User: The target is a DUF1877 domain-containing protein from Acidobacteriaceae.

Target sequence: MIPEQHALRQLFHQVVSGCYSEHLGIHDLEVTSYVADLLTEFCAADKLYPIHDAEGHPIRDVNGMLAASDPVHGTADSFDAERRVRKHIGDFALFSTGMFPEAAQRARFTGDAGLLDMVRIGKESYSIVSQFNLFEYQNEAAFFGRLAEDFETYMYGLTKVRGELDRLGAPVHLM

Starting minibinder: MELALVIINIFKFYFNPDEAELRKLMDAIRRYLNRPDLPPDDRAILRALLRILEEAEEEMRRRRRRRRRRRR

In silico complex, binder last:
């Protein structure tokens, strides 16, 4: 772990835990740690856009990410790849709708779809991840089920995280 | 405080990449890093964010070079 990344992760953990406690009454460290780690990782472009097309360009829209989730059409190897891509789509949707709803409302992420379609895609993606409940995935399946069921709650918590970051970044002078 | 603004602007850059805006953001980070009153944790975070943005800038340069070579 790079020391600078540790400080960034601690910052997000403090803000997420505070906002989720204050505005949602949520003290669940599994959820707040997941969300804080998601914010930390997405500070790097290759973590936000890890899926690439055949020409090596990052796929930036959710419909393109969904298409990549089924690259070989039902091979056994596609289950692990599908889970990984579906998890990312859920993370991307949660991040986008919670932290940047103005960007999620624009067509560039979902074509003609808006914020409500992004929420539905995120919930469905996490629900699909929760269905991978065998062997190495068994311990995580219930958690992703909670992310799917309570997606809007965690999204709302992220709107408060965004508000807190905006407040902390505002000039100190009187308005 | 300035740190939170930097973080939000990094995310905004990723949603709408613009090389000129990236350079303005990196220059702002460098100015913050020059402040003597910067807390150590904030300094560490700003260094990590600057390194991340430098990698993003290099990636944008590599993509421009590949496009030019393919046209030739």
């Amino acid at each position: 772990m790079i020391p600078e990344q540790h400080a960034l992760r601690q910052l997000f953990h403090q803000v997420v835990s505070g906002c989720y406690s204050e505005h949602l009454g949520i003290h669940d460290l599994e959820v707040t740690s997941y969300v804080a780690d998601l914010l930390t990782e997405f500070c790097a472009a290759d973590k936000l856009y890890p899926i690439h097309d055949a020409e090596g360009h990052p796929i930036r829209d959710v419909n393109g990410m969904l298409a990549a989730s089924d690259p070989v059409h039902g091979t056994a190897d596609s289950f692990d790849a599908e889970r990984r891509v579906r998890k990312h789509i859920g993370d991307f949707a949660l991040f986008s709708t919670g932290m940047f709803p103005e960007a999620a409302q624009r067509a560039r992420f979902t074509g003609d779809a808006g914020l409500l379609d992004m929420v539905r895609i995120g919930k469905e993606s996490y629900s699909i991840v929760s269905q991978f409940n065998l062997f190495e995935y068994q311990n995580e399946a219930a958690f992703f089920g909670r992310l799917a069921e309570d997606f809007e709650t965690y999204m709302y918590g992220l709107t408060k995280v965004r508000g807190e970051l905006d407040r902390l970044g505002a000039p100190v002078h009187l308005m | 405080m300035e740190l939170a603004l930097v973080i939000i602007n990094i995310f905004k850059f990723y949603f709408n990449p613009d090389e000129a805006e990236l350079r303005k953001l990196m220059d702002a980070i460098r100015r913050y890093l020059n402040r003597p009153d910067l807390p150590p944790d904030d300094r560490a975070i700003l260094r990590a964010l600057l390194r991340i943005l430098e990698e993003a800038e290099e990636e944008m340069r590599r993509r421009r070079r590949r496009r030019r070579r393919r046209r030739r």

Expert: All structures and effects described here are computational predictions of the binding interface, not measurements.

User: In round 1, how does Ala44Lys + Ile45Tyr + Ala48Asp look for binding?

Expert: Very poor; predicted binding deteriorates sharply. In the binder's third helix, Ala44 and Ala48 lie against target Glu4, and Ile45 against target Ala7 and Leu8. The variant has no reliable pose. Added bulk or an acid facing Glu4 could be responsible, but the changes cannot be separated. The starting design remains the template.

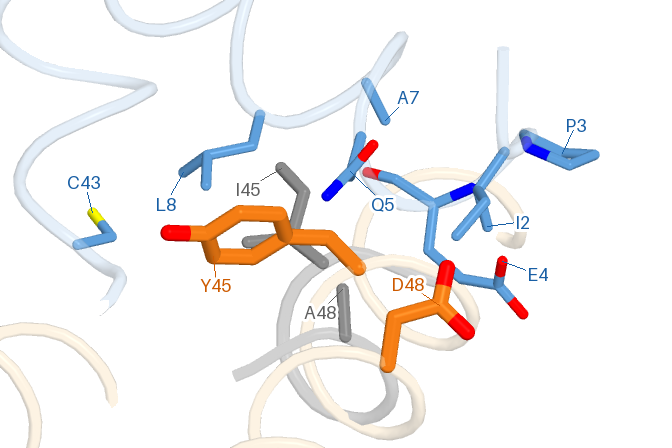
Ile45Tyr and Ala48Asp, overlaid on the earlier pose near target Glu4, Ala7 and Leu8, with old side chains gray, new ones orange and target residues blue. Here and below, any dashes link polar atoms that lie close in one sampled model; the description keeps to bonds found in a majority of the models.

User: Would Phe11Gln + Tyr14Met + Arg63Glu be a step backward?

Expert: Yes, predicted binding worsens greatly. In the first helix, Phe11 nestles among target Phe12, Phe42, Cys43, Phe95 and Phe100, while Tyr14 hydrogen-bonds to the backbone of target Cys43 and Ala45. Arg63, in the third helix, rests on target His57 and Pro58. No dependable pose emerges. Polar glutamine seems ill suited to that aromatic pocket, though any of the changes may contribute.

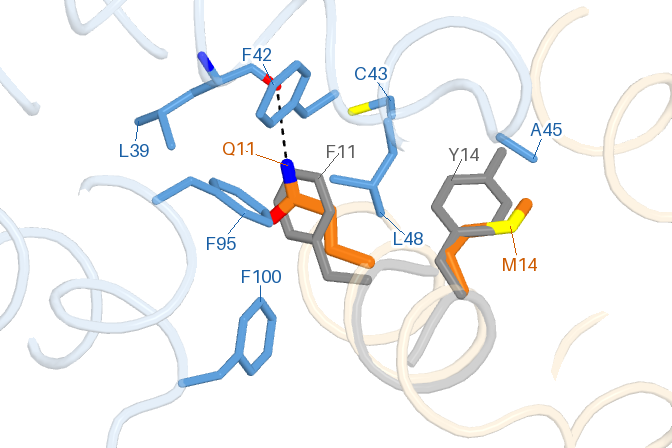
Phe11Gln and Tyr14Met near target Phe42, Cys43, Leu48, Phe95 and Phe100.

User: Is the binder worse than the template after Leu49Ile?

Expert: Yes, it is predicted to bind far worse. Leu49, in the third helix, touches target Cys43, and with isoleucine the binder cannot be placed with confidence. Both are hydrophobic, so shape may matter: isoleucine branches closer to the backbone.

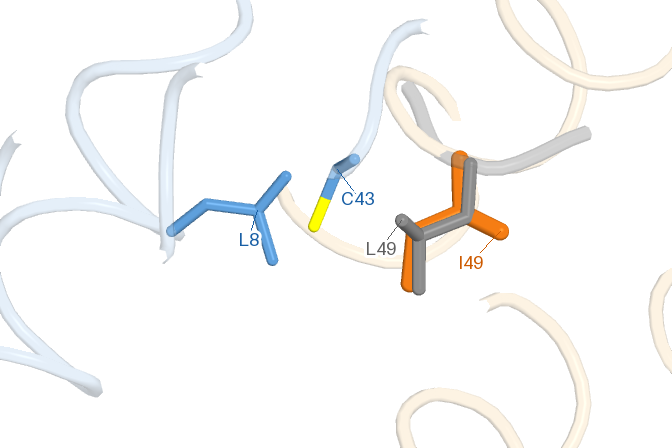
Leu49Ile beside target Leu8 and Cys43.

User: Can the Ala4Val variant out-bind the template?

Expert: No, it falls short in the prediction. Like alanine, valine at this first-helix position meets target Leu165 and Leu168, but binder Ile8 loses contact with target Arg162. The spot may be too tight for a larger side chain.

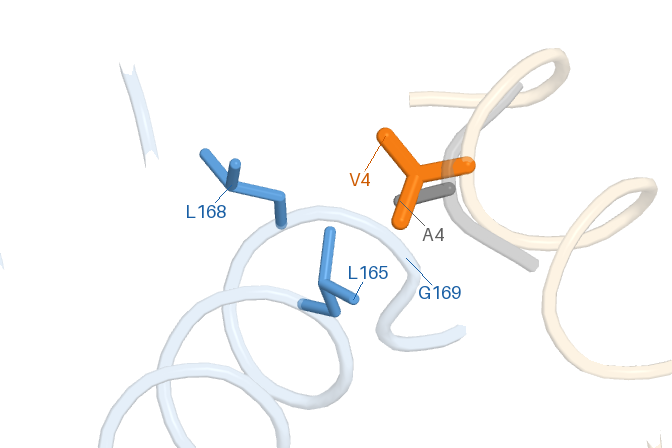
Ala4Val beside target Leu165, Leu168 and Gly169.

User: How does Arg51Lys look in round 5?

Expert: Unremarkable, with predicted binding about unchanged. Arg51, in the third helix, only grazes target Ile2 and Glu4, and lysine makes no lasting contact. The charge is preserved and there seems little to lose. The template keeps arginine.

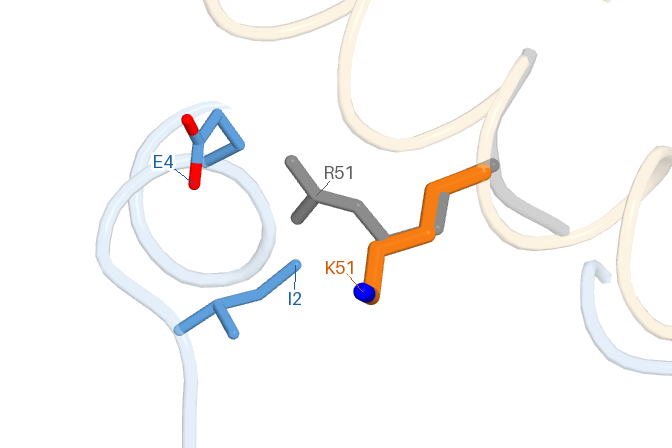
Arg51Lys near target Ile2 and Glu4.

User: Would Ala4Glu + Phe11Tyr + Phe15His set the binder back?

Expert: Yes, predicted binding worsens, and the pose becomes uncertain. All three first-helix positions face hydrophobic surface: Ala4 the target's leucines, Phe11 the aromatic pocket, and Phe15 target Phe92, Phe95, Phe100 and Phe109. Each replacement is more polar and probably costlier to bury, but their separate effects are unknown.

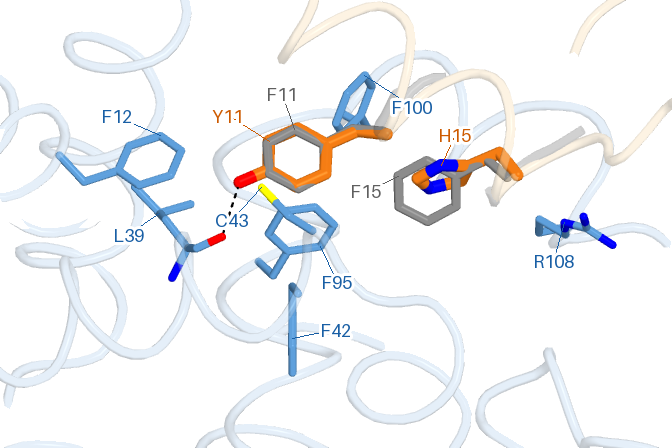
Phe11Tyr and Phe15His near target Phe12, Phe42, Phe95 and Phe100.

User: Does Ala44Glu leave the binder worse than the template?

Expert: No, it is predicted to bind better, and this becomes the template. Binder residue 44 lies against target Glu4 both before and after, while binder Lys12 loses contact with target Phe100. These contacts do not explain the gain, especially as two acids are now neighbors.

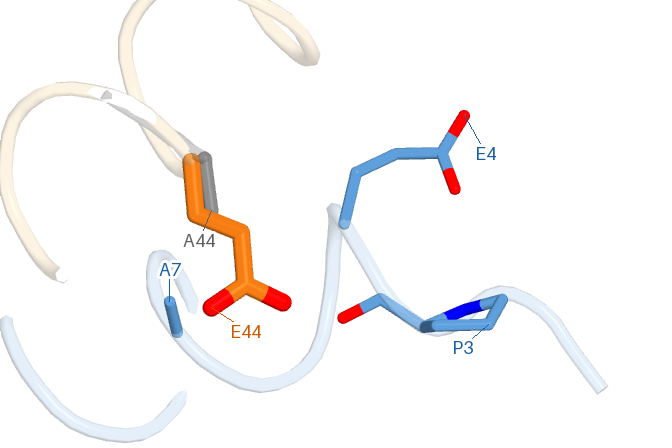
Ala44Glu beside target Pro3, Glu4 and Ala7.

User: Can Tyr14Phe + Ala48Arg + Arg67Tyr beat that template?

Expert: No, it falls far short in the prediction, with no trustworthy pose. Phenylalanine lacks the hydroxyl that Tyr14 offers the target backbone, arginine adds bulk against target Glu4, and Arg67, far along the third helix, only brushes target His57 to begin with. No single change can be blamed.

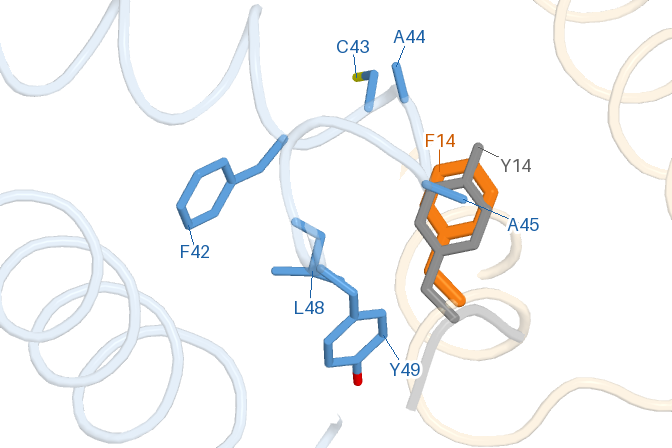
Tyr14Phe beside target Cys43, Ala44, Ala45, Leu48 and Tyr49.

User: How does Ala28Glu look in round 9?

Expert: Neutral; predicted binding stays about level. Neither residue at this second-helix position makes steady contact with the target, which probably explains the tolerance. Elsewhere, binder Lys12 regains target Phe100, binder Phe15 reaches target Ser96, and binder Arg63 leaves target Pro58. The change is not kept.

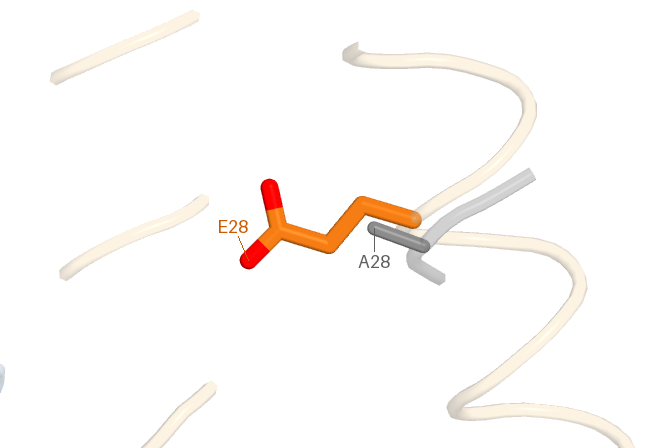
Ala28Glu, with no target residue close enough to be drawn.

User: Would Leu3Val be a step backward?

Expert: No, it is a large predicted step forward, and it joins the template. Leu3, early in the first helix, presses on target Leu11, whereas valine only skims it. Binder Glu44 also loses contact with target Glu4. A shorter side chain might let the binder settle more comfortably, but the contacts alone do not account for so large a gain.

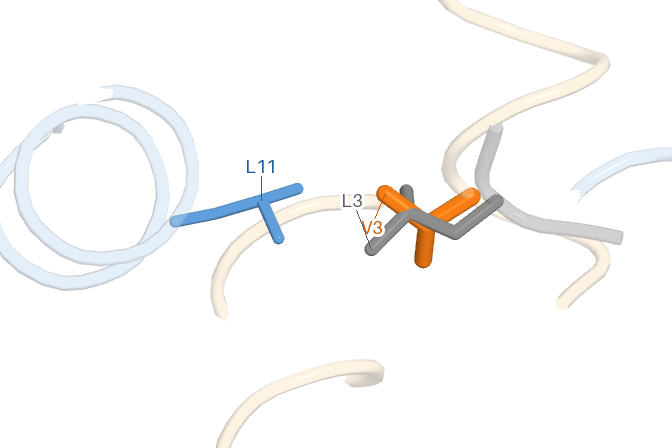
Leu3Val beside target Leu11.

User: Is the binder worse after Ile8Tyr?

Expert: Yes, it is predicted to bind much worse. Ile8, in the first helix, rests on target Leu165. Tyrosine instead reaches target Phe100 and Arg162, hydrogen-bonding to the latter, and binder Lys12 no longer sits near that like-charged arginine. Those apparent benefits may not make up for losing a compact hydrophobic fit against Leu165.

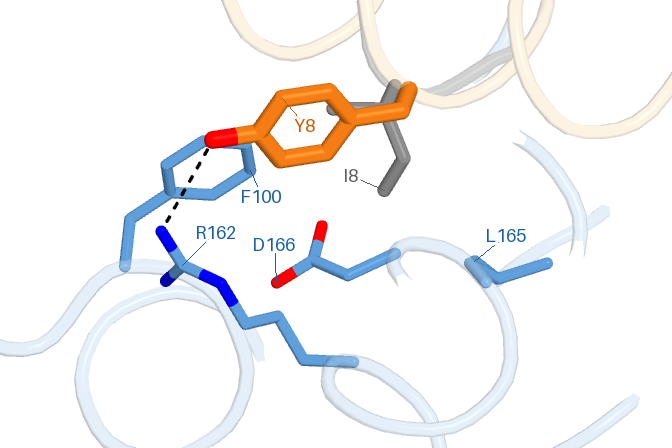
Ile8Tyr among target Phe100, Arg162, Leu165 and Asp166.

User: Can Leu5Gln + Ile10Thr + Tyr14Val out-bind the template?

Expert: Yes, the prediction says it can, and all three first-helix changes carry forward. Gln5 and Thr10 settle against target Gly169 and Cys43 respectively, which their predecessors hardly reach. Val14 gives up tyrosine's hydrogen bonds but still lies on target Cys43, Ala44, Ala45 and Leu48. Binder Phe11 gains target Phe12 and Leu39, and the backbone of binder Phe15 bonds to target Tyr49. The helix may seat better, though the credit belongs to the set.

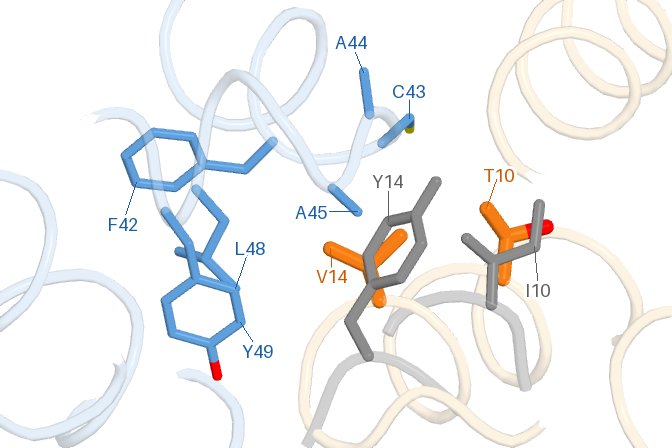
Tyr14Val and Ile10Thr near target Phe42, Cys43, Ala44, Ala45 and Leu48.

User: How does Met1Trp look in round 13?

Expert: Very poor; predicted binding drops steeply. Met1, in the binder's opening loop, touches target Leu11 and forms a backbone hydrogen bond with target Leu168. Tryptophan keeps both and adds target Leu8, but the pose shifts. Despite some new contacts, binder Ala4, Ile7 and Thr10 part from target Leu168, Phe12 and Cys43, respectively. The large ring probably levers the first helix out of position.

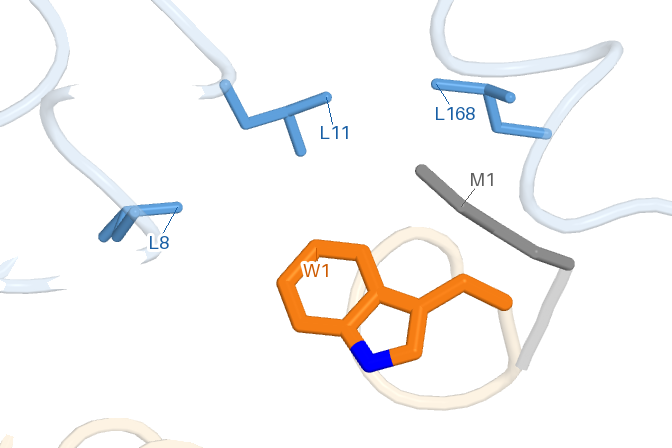
Met1Trp among target Leu8, Leu11 and Leu168.

User: Would Ile8Tyr be a step backward on the current template?

Expert: Yes, predicted binding again worsens greatly. Tyrosine once more trades target Leu165 for Phe100 and a hydrogen bond to Arg162. The repeat suggests that the ring suits this position poorly on either template.

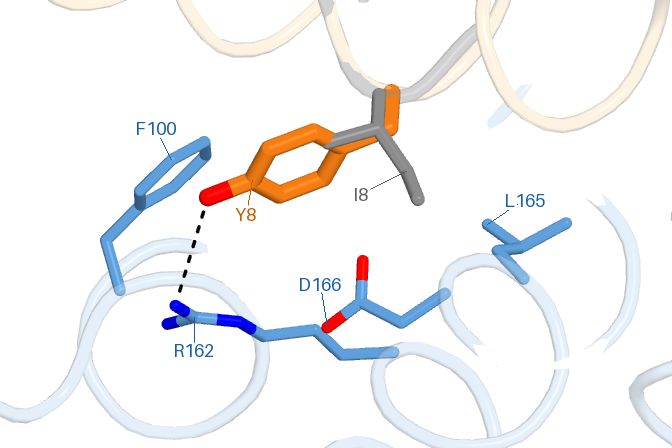
Ile8Tyr near target Phe100, Arg162 and Leu165.

User: Does Thr10Gln make for a worse binder than the template?

Expert: No, it is expected to bind about the same. Threonine sits against target Cys43, while the longer glutamine hydrogen-bonds to that residue's backbone. One interaction seems to substitute for the other, and Thr10 stays.

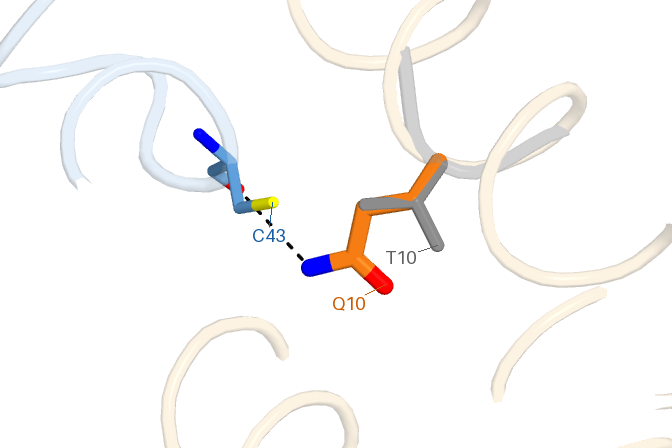
Thr10Gln beside target Cys43.

User: Can the Leu49Lys variant outdo the template?

Expert: No, its predicted binding falls far short. Binder Leu49 now touches both target Leu8 and Cys43, and lysine leaves no credible pose. A charge is probably unwelcome on this nonpolar patch, and the isoleucine result suggests that leucine's shape matters too.

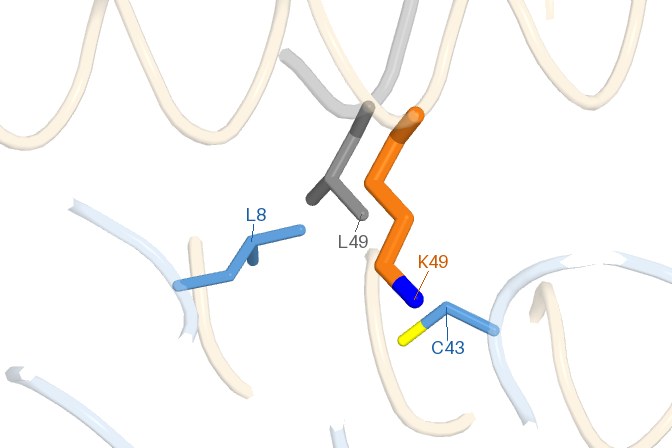
Leu49Lys near target Leu8 and Cys43.

User: How does Phe15Gly look in round 17?

Expert: Poor; predicted binding deteriorates. Glycine retains the backbone hydrogen bond to target Tyr49 but loses the ring's contacts with target Phe92, Ser96, Phe100 and Ala103. That probably leaves a largely hydrophobic hollow empty, and glycine may also loosen the helix.

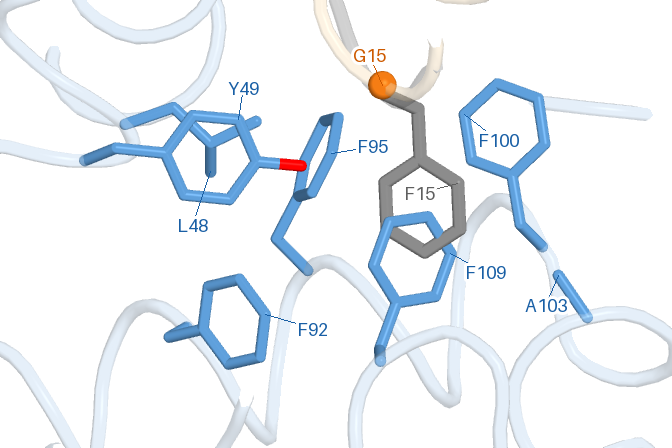
Phe15Gly near target Tyr49, Phe92, Phe100 and Ala103.

User: Would Glu44Asp be a step backward?

Expert: No, in the prediction it is more like standing still. Binder Glu44 lies on target Ala7, while the shorter aspartate meets target Glu4, as do binder Arg47 and Ala48. Either acid seems acceptable, and the template keeps glutamate.

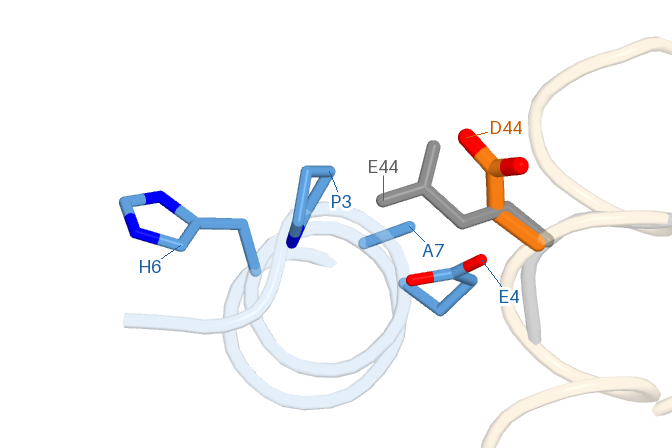
Glu44Asp near target Pro3, Glu4, His6 and Ala7.

User: Which design comes out best overall?

Expert: The template from round 12, carrying Leu3Val + Leu5Gln + Ile10Thr + Tyr14Val + Ala44Glu. It is predicted to bind far better than the starting design, and its interface is modelled with confidence.

Final sequence: MEVAQVIINTFKFVFNPDEAELRKLMDAIRRYLNRPDLPPDDREILRALLRILEEAEEEMRRRRRRRRRRRR

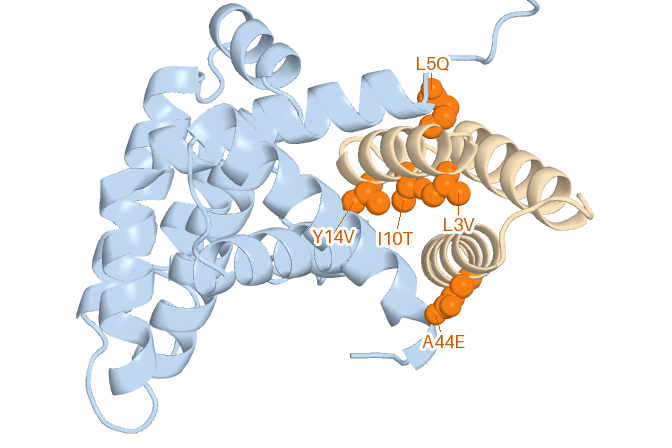
The whole final complex, with the target pale blue, the binder pale orange and side chains that differ from the start as orange spheres.

User: What does this target want from a binder?

Expert: The predictions favor a closely fitted, mostly hydrophobic first helix. Phe11 fills the pocket around target Phe12, Phe42, Phe95 and Phe100, although it is never changed alone, and Phe15 supplies a ring against target Phe92 and Phe100. Around them, modest size is favored: valine at binder position 3, alanine at 4 and isoleucine at 8, the latter two against target Leu165. Valine serves at 14 in company with Gln5 and Thr10, and position 10 also accepts glutamine.

On the third helix, the predictions favor leucine at 49 against target Leu8 and Cys43, flanked by Ile45 and Ile52, and an acid at 44. Arg51 forms a salt bridge with target Glu4 in the final model, though lysine does about as well when tried on the starting design.

They disfavor large rings at binder positions 1 and 8, valine at 4, stripping the ring from 15, and isoleucine or lysine at 49. Polar replacements at 11 also look risky, on evidence from combined changes only. An extra contact or hydrogen bond appears to be worth little if it costs the existing hydrophobic fit.